# Fitting a helical minibinder to an HMA domain

A phenylalanine projects from a loop of the target, an HMA domain-containing protein, offering an aromatic ring beside a polar asparagine and serine. On one side lies a helix bearing proline, methionine and glutamine, and on the other are strands rich in lysine. The binder is an 81-residue minibinder with two main helices and an acidic N-terminal tail.

Target sequence: MEKAILQLETLSCPSCMQKIEGALKSVNGIDKDSIKVLFNSSKVKINFDSAVTSIEEIQKAIENVGYPVLKAKVKAA

Starting binder: GEDDDDDDDSPVQRAIDRVNEKADREIKPILDEIKRKAIAEVGGGDGLEEAMDRHWRPYKPRVERIMRRAARAVKAIIAAA

This is the structural model for those sequences.
């Protein structure tokens, strides 16, 4: 498993978090129990299997529901 | 922790992250309650997100107070660095 940390533009409402979480849960290779959407800091933290998906797929999932990703990083979990 | 150190994971940034994580821990039960009320209103189907935003409005001042406290703590950390 690897860890993705994504900085988003400022989140302004709780429905944003619901949309982001839902989008991430539909990505194959995501550890669904690891999803953390941090409202105050507008970050997403998530564990994923790099053999199945990638940081680019995770970023695309978030952007597809309308939330620009400003910075994305991958590290070993 | 140290497992974030290949970003801007300085000791200052780790302290900032800890403050913001605490704020998010305080906010999460509020967000969970908003979602429960929204589900009770619309049944968990269409309109859930709009209902969450309606139920958000009474909680917004409380959440903003938590976020302002976190922002002040972050400013103090930066000033001390």
């Amino acid at each position: 498993m690897e860890k993705a940390i994504l900085q988003l533009e400022t989140l302004s409402c709780p429905s944003c978090m619901q949309k982001i979480e839902g989008a991430l849960k539909s990505v194959n290779g995501i550890d669904k129990d690891s999803i953390k959407v941090l409202f105050n800091s507008s970050k997403v933290k998530i564990n994923f299997d790099s053999a199945v998906t990638s940081i680019e797929e995770i970023q695309k999932a978030i952007e597809n529901v309308g939330y620009p990703v400003l910075k994305a990083k991958v590290k070993a979990a | 922790g140290e497992d974030d150190d290949d970003d801007d994971d300085s000791p200052v940034q780790r302290a900032i992250d800890r403050v913001n994580e605490k704020a998010d821990r305080e906010i999460k039960p509020i967000l969970d309650e908003i979602k429960r009320k929204a589900i009770a209103e619309v049944g968990g189907g269409d309109g859930l997100e709009e209902a969450m935003d309606r139920h958000w409005r009474p909680y917004k001042p409380r959440v903003e107070r938590i976020m302002r406290r976190a922002a002040r703590a972050v400013k103090a950390i930066i000033a001390a660095a």

Every complex described here is a model, and every binding outcome is a prediction drawn from such models, not a measurement.

At the start, binder residues Ile27, Leu31, Trp56, Val63 and Met67 gather around target Phe39, while binder Asn20 and Asp24 hydrogen-bond to the same loop. Each mutant is compared with the parent, meaning the best design so far. Mutations are always in the binder, and target residues are labelled as such.

## The target's Phe39 loop and lysine-rich strands

The first mutant, D17Y with W56F, is predicted to boost binding. On helix 1, Asp17 has no steady contact, whereas Tyr17 grazes target Lys45. On helix 2, Trp56 packs against target Pro14 and Phe39, and the smaller Phe56 keeps only Pro14. A compact ring may sit more comfortably there, but either mutation could be responsible. Both pass into the new parent.

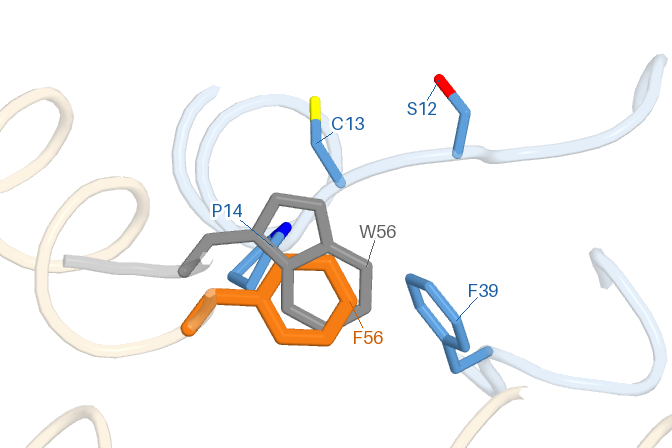
W56F beside target Pro14 and Phe39, with the old side chain gray, the new one orange and target residues blue. Dashes in these pictures mark polar contacts in a single prediction; some don't hold up in repeat predictions, and the text doesn't count them.

D4Q with D24H is expected to be a far weaker binder, and the model cannot place it reliably. In the parent, tail residue Asp4 forms a salt bridge with target Lys3. Asp24, on helix 1, hydrogen-bonds to the target backbone at Phe39, Asn40 and Ser41, and to the Ser41 side chain. A small carboxylate suits a loop lined with hydrogen-bond donors, and a histidine ring probably cannot replace it.

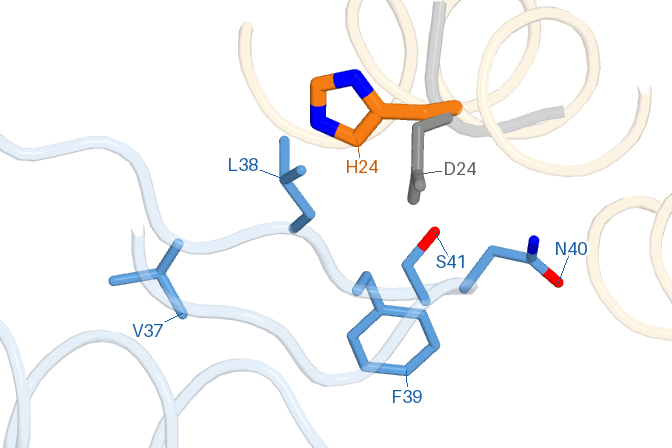
D24H laid onto the parent's pose, beside target Leu38, Phe39, Asn40 and Ser41.

Combining D4W and L48Y is predicted to diminish binding. Trp4 still lies against target Lys3, Ile5 and Lys75, but forfeits the salt bridge and a backbone hydrogen bond to target Lys75. On helix 2, Leu48 only brushes target Gln18. Tyr48 packs against it, and binder Lys35 loses its hydrogen bond to that glutamine. The added packing may not repay the polar losses.

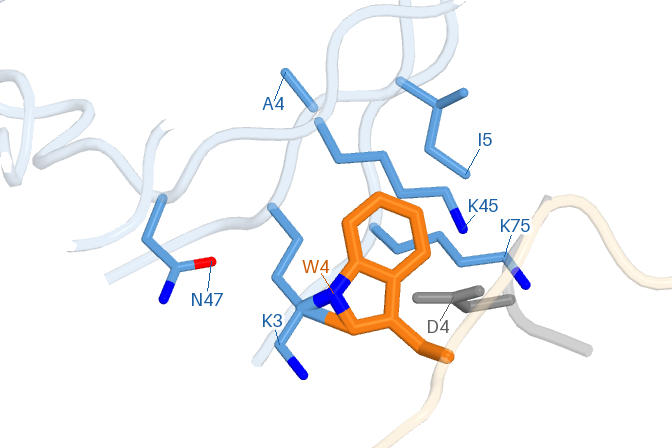
D4W near target Lys3, Ile5 and Lys75.

For D5Y with D24N, the expectation is a much weaker binder with no dependable pose. Tyrosine cannot reproduce the salt bridges from Asp5 to target Lys43 and Lys45. Asparagine has nearly the shape of Asp24, but exchanges an accepting oxygen for a donating NH2 and drops the charge, which probably suits the loop's backbone NH groups poorly.

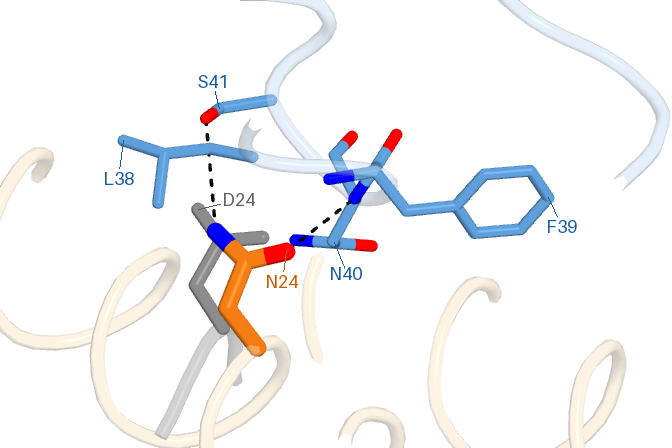
D24N beside target Leu38, Phe39, Asn40 and Ser41.

D7Q and L31H together are predicted to diminish binding sharply. The tail gives up a faint touch on target Lys73. On helix 1, Leu31 packs against target Met17 and Phe39, while His31 meets Pro14 and Met17 and leaves Phe39. A polar ring is plausibly a poor match for this greasy patch. Binder Asp4 also loses its salt bridge, and binder Asp53 its packing on target Ser15.

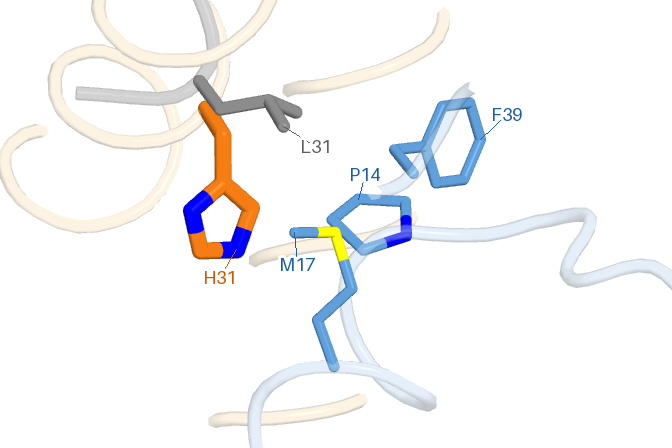
L31H among target Pro14, Met17 and Phe39.

## Around target Gln18 and Asn40

A weaker binder is expected from D6E with L48Y. The tail mutation keeps its charge and shifts a glancing contact from target Lys73 to Lys75. Tyr48 again settles on target Gln18, which loses both its hydrogen bond from binder Lys35 and its packing with binder Glu49. Asp53 also stops packing on target Ser15, so the ring may be unsettling its neighbours.

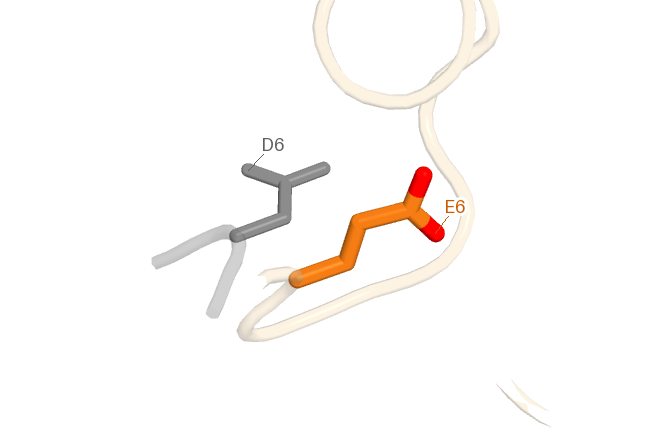
D6E, with no target residue close enough to be drawn.

The pair L48H and M67T is predicted to diminish binding. Like tyrosine, His48 packs on target Gln18 while the Lys35 hydrogen bond disappears. Further along helix 2, Met67 spans target Phe39 and Asn40, but the short, polar Thr67 reaches only Asn40. Leaving the phenylalanine less covered is a likely cost.

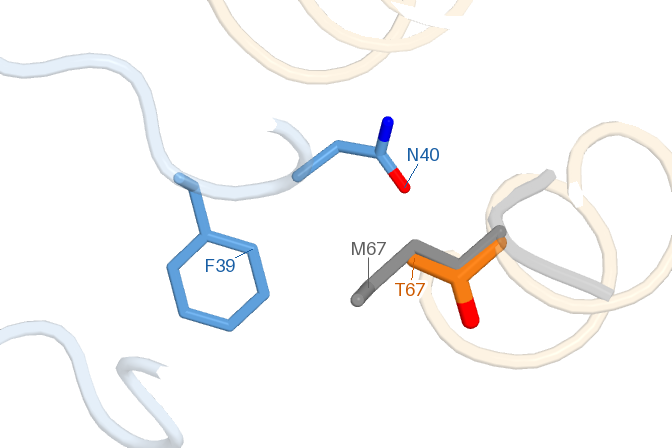
M67T next to target Phe39 and Asn40.

D4W with N20S is expected to be a far weaker binder. Trp4 rests on target Lys3, Ile5 and Lys45 without a salt bridge. On helix 1, Asn20 hydrogen-bonds to both the backbone and side chain of target Asn40, whereas Ser20 merely skims target Asn40 and Ser41. Serine seems too short to do the amide's job.

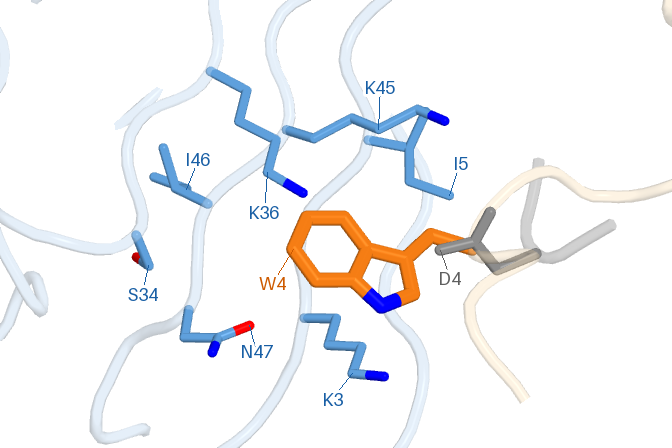
D4W near target Lys3, Ile5 and Lys45.

Pairing D5W with N20S is also predicted to diminish binding greatly. Trp5 packs on target Ile5 and Lys73, replacing an aspartate that pairs with target Lys43 and Lys45. Ser20 again lacks the hydrogen bonds to target Asn40. The repetition casts suspicion on N20S, although both mutants also sacrifice a tail charge.

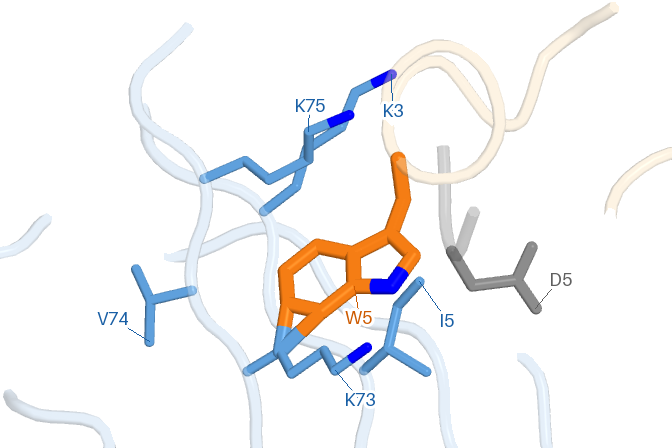
D5W near target Ile5 and Lys73, with the parent binder laid onto the new pose.

With A23S and M52N, the design is expected to be a much weaker binder, and its pose becomes uncertain. In the parent, Ala23 on helix 1 sits against target Asn40, and Met52 on helix 2 lies across target Pro14 and Gln18. Both replacements are more polar and less favourable in a helix, and asparagine lacks methionine's reach. Either could undermine the fit.

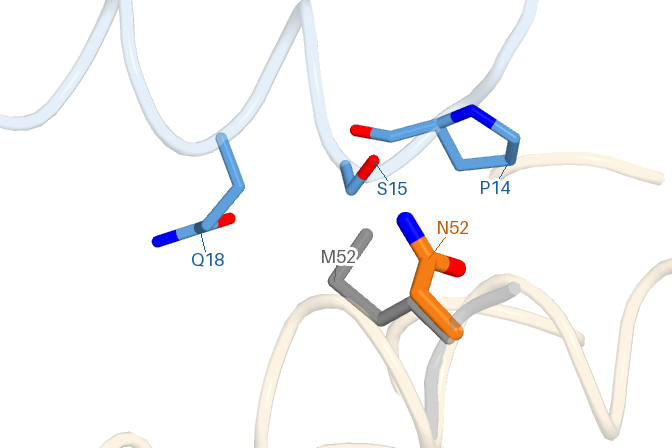
M52N laid onto the parent's pose, near target Pro14, Ser15 and Gln18.

D24T plus M67I is predicted to diminish binding severely, again without a credible pose. Threonine's hydroxyl is unlikely to recreate the hydrogen-bond network of Asp24. Isoleucine stays hydrophobic, but is shorter and stiffer than Met67 and may not follow it across target Phe39 and Asn40.

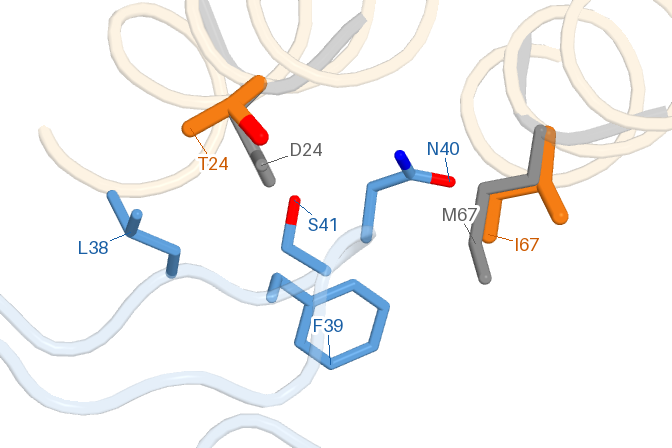
D24T and M67I laid onto the parent's pose, around target Leu38, Phe39, Asn40 and Ser41.

The mutant carrying D6R and K35A is expected to be a far weaker binder. Arg6 loses a light contact with target Lys73 and brings positive charge toward a lysine-rich surface. Ala35, on helix 1, cannot hydrogen-bond to target Gln18. Packing of binder Glu49 on that glutamine and of Asp53 on target Ser15 also lapses, suggesting a general loosening along the target helix.

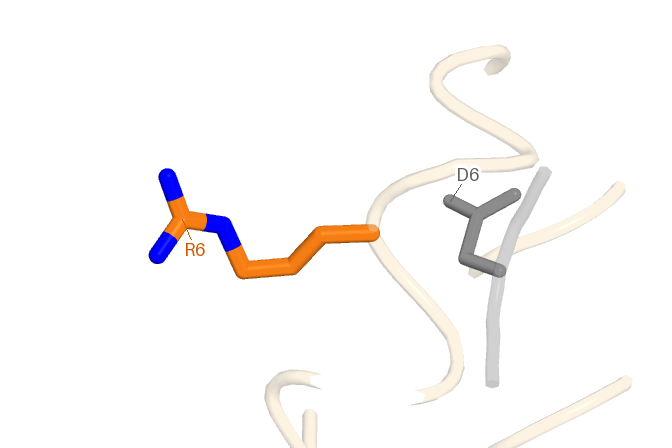
D6R, with no target residue near enough to be shown.

## The target helix and the binder's periphery

D46K with E49L is predicted to boost binding. Position 46, in a binder loop, has no steady target contact before or after. On helix 2, Leu49 packs against target Ser15, Gln18 and Lys19, just as Glu49 does. Leucine may cover the nonpolar parts of these side chains without the cost of partly burying a charge. Binder Asp3 and Asp5 also gain backbone hydrogen bonds to target Lys75 and Lys73, respectively. The contributions cannot be separated, and both mutations join the parent.

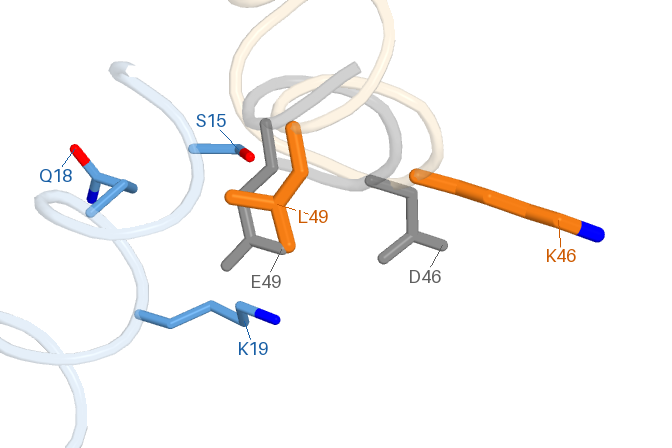
E49L and D46K, with target Ser15, Gln18 and Lys19.

Next, G1S with P58D is expected to give a stronger binder. Neither position touches the target steadily before or after, and Asp5 loses its backbone bond to target Lys73, so the contacts do not explain the gain. Removing a proline from helix 2 might help the binder hold its shape. This mutant becomes the parent.

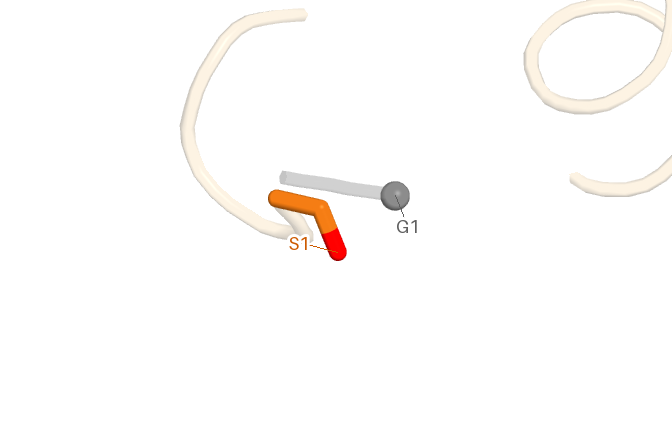
G1S, with no target residue within drawing range.

D7P with L48F is predicted to leave binding about the same. Pro7 gives up a slight contact with target Lys75. Leu48 has no steady contact in this parent, while Phe48 packs on target Gln18, and the Lys35 hydrogen bond is lost once more. Rings at position 48 appear to trade one interaction for another, here roughly evenly. The parent is retained.

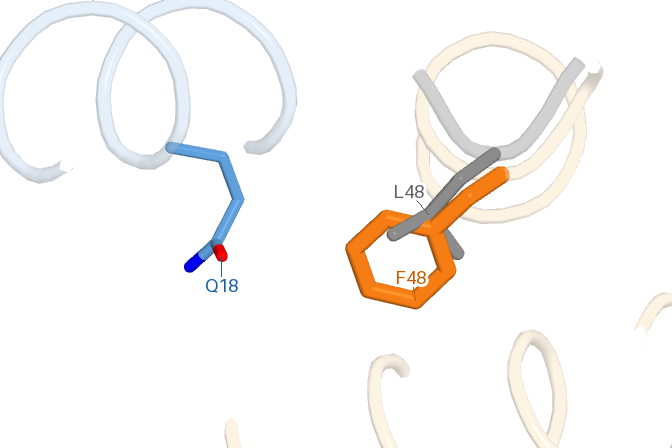
L48F beside target Gln18.

A mutant with E21K and L31F is expected to be a weaker binder. Position 21 on helix 1 stays clear of the target. Phe31 meets the same target residues as Leu31 now does, namely Pro14, Met17 and Phe39, and the tail even gains contacts. These contacts offer no clear explanation, though the ring may fit less well, or the charge reversal may disfavour a lysine-rich partner.

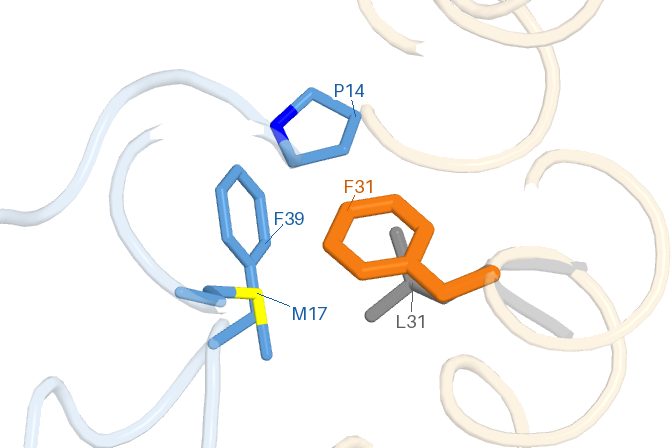
L31F among target Pro14, Met17 and Phe39.

Introducing D3Y and D53N is predicted to diminish binding. Tyr3 loses the tail's light touch on target Lys75. On helix 2, Asn53 preserves the hydrogen bonds of Asp53 to the backbone and side chain of target Ser15, but no longer packs on target Cys13 and Ser15. A negative charge may be preferable here, since the N-terminal end of a helix carries partial positive charge.

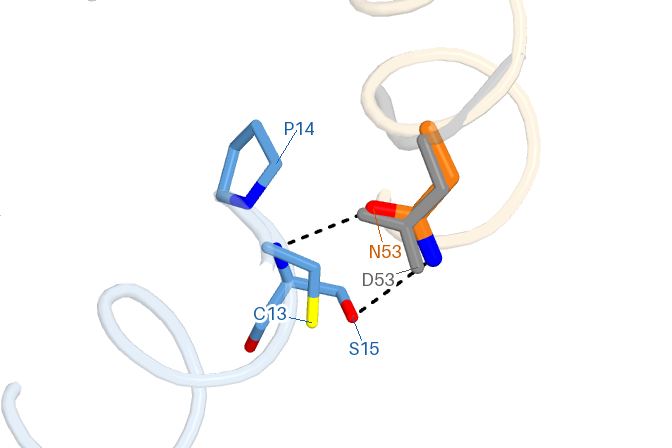
D53N near target Cys13, Pro14 and Ser15.

D24I with F56L is expected to be a much weaker binder, with no trustworthy pose. Isoleucine's side chain can make none of the hydrogen bonds that Asp24 forms with the target loop. Leucine also removes the aromatic face that Phe56 presents to target Pro14. Every replacement of Asp24 has ended this way, which implicates it strongly, although none is tested alone.

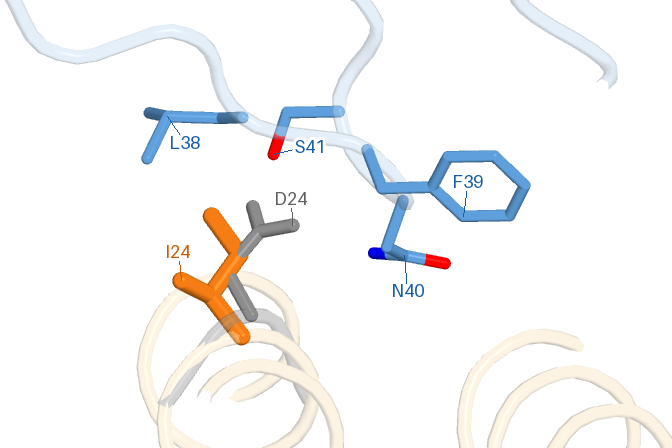
D24I laid onto the parent's pose, beside target Leu38, Phe39, Asn40 and Ser41.

L49E with F56W, restoring two starting residues, is predicted to diminish binding. Glu49 touches target Ser15, Gln18 and Lys19 as leucine does, and Trp56 adds target Phe39 to its contact with Pro14. Touching more of the target evidently need not help. The result supports Leu49 and Phe56 as a pair, without showing which matters more.

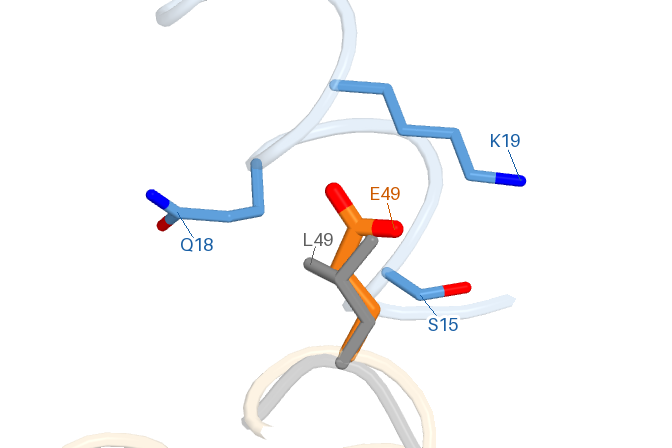
L49E beside target Ser15, Gln18 and Lys19.

## What this target wants

The best design carries G1S, D17Y, D46K, E49L, W56F and P58D. It has a confidently modelled interface and is expected to be a far stronger binder than the starting design.

Final binder: SEDDDDDDDSPVQRAIYRVNEKADREIKPILDEIKRKAIAEVGGGKGLLEAMDRHFRDYKPRVERIMRRAARAVKAIIAAA

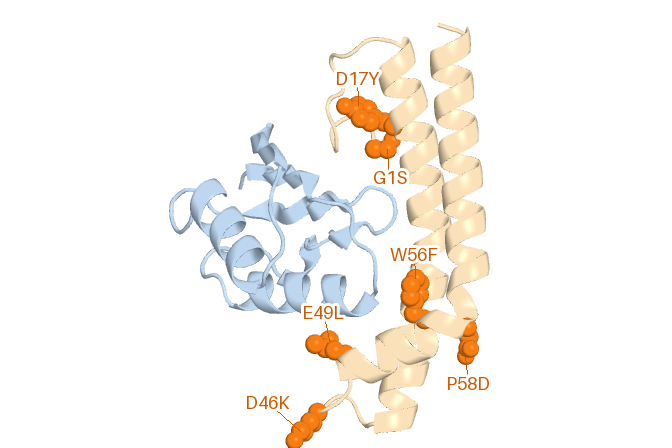
The whole final complex, with the target pale blue, the binder pale orange and side chains that differ from the start as orange spheres.

Because the mutations come in pairs, the preferences at single positions are inferences. At the target's Phe39–Ser41 loop, the predictions favor precise polar partners: binder Asp24 above all, with Asn20 bonding to target Asn40 and a small Ala23 alongside. Around target Phe39 they favor the nonpolar cover of binder Ile27, Leu31, Val63 and Met67, although positions 27 and 63 are untested.

Along the target helix, they favor binder Met52 and Phe56 against Pro14, Leu49 across Ser15, Gln18 and Lys19, Asp53 at Ser15, and Lys35 reaching Gln18. The tail's contacts shift between models, but keeping it acidic suits the target's strands, where binder Asp5 and Asp6 end up paired with target Lys45 and Lys73.

The predictions argue against replacing Asp24, even with asparagine, against shortening Asn20, and against polar residues at binder positions 31, 52 and 67. They also discourage exchanging tail aspartates for aromatic or basic side chains, and show no benefit from a ring at position 48.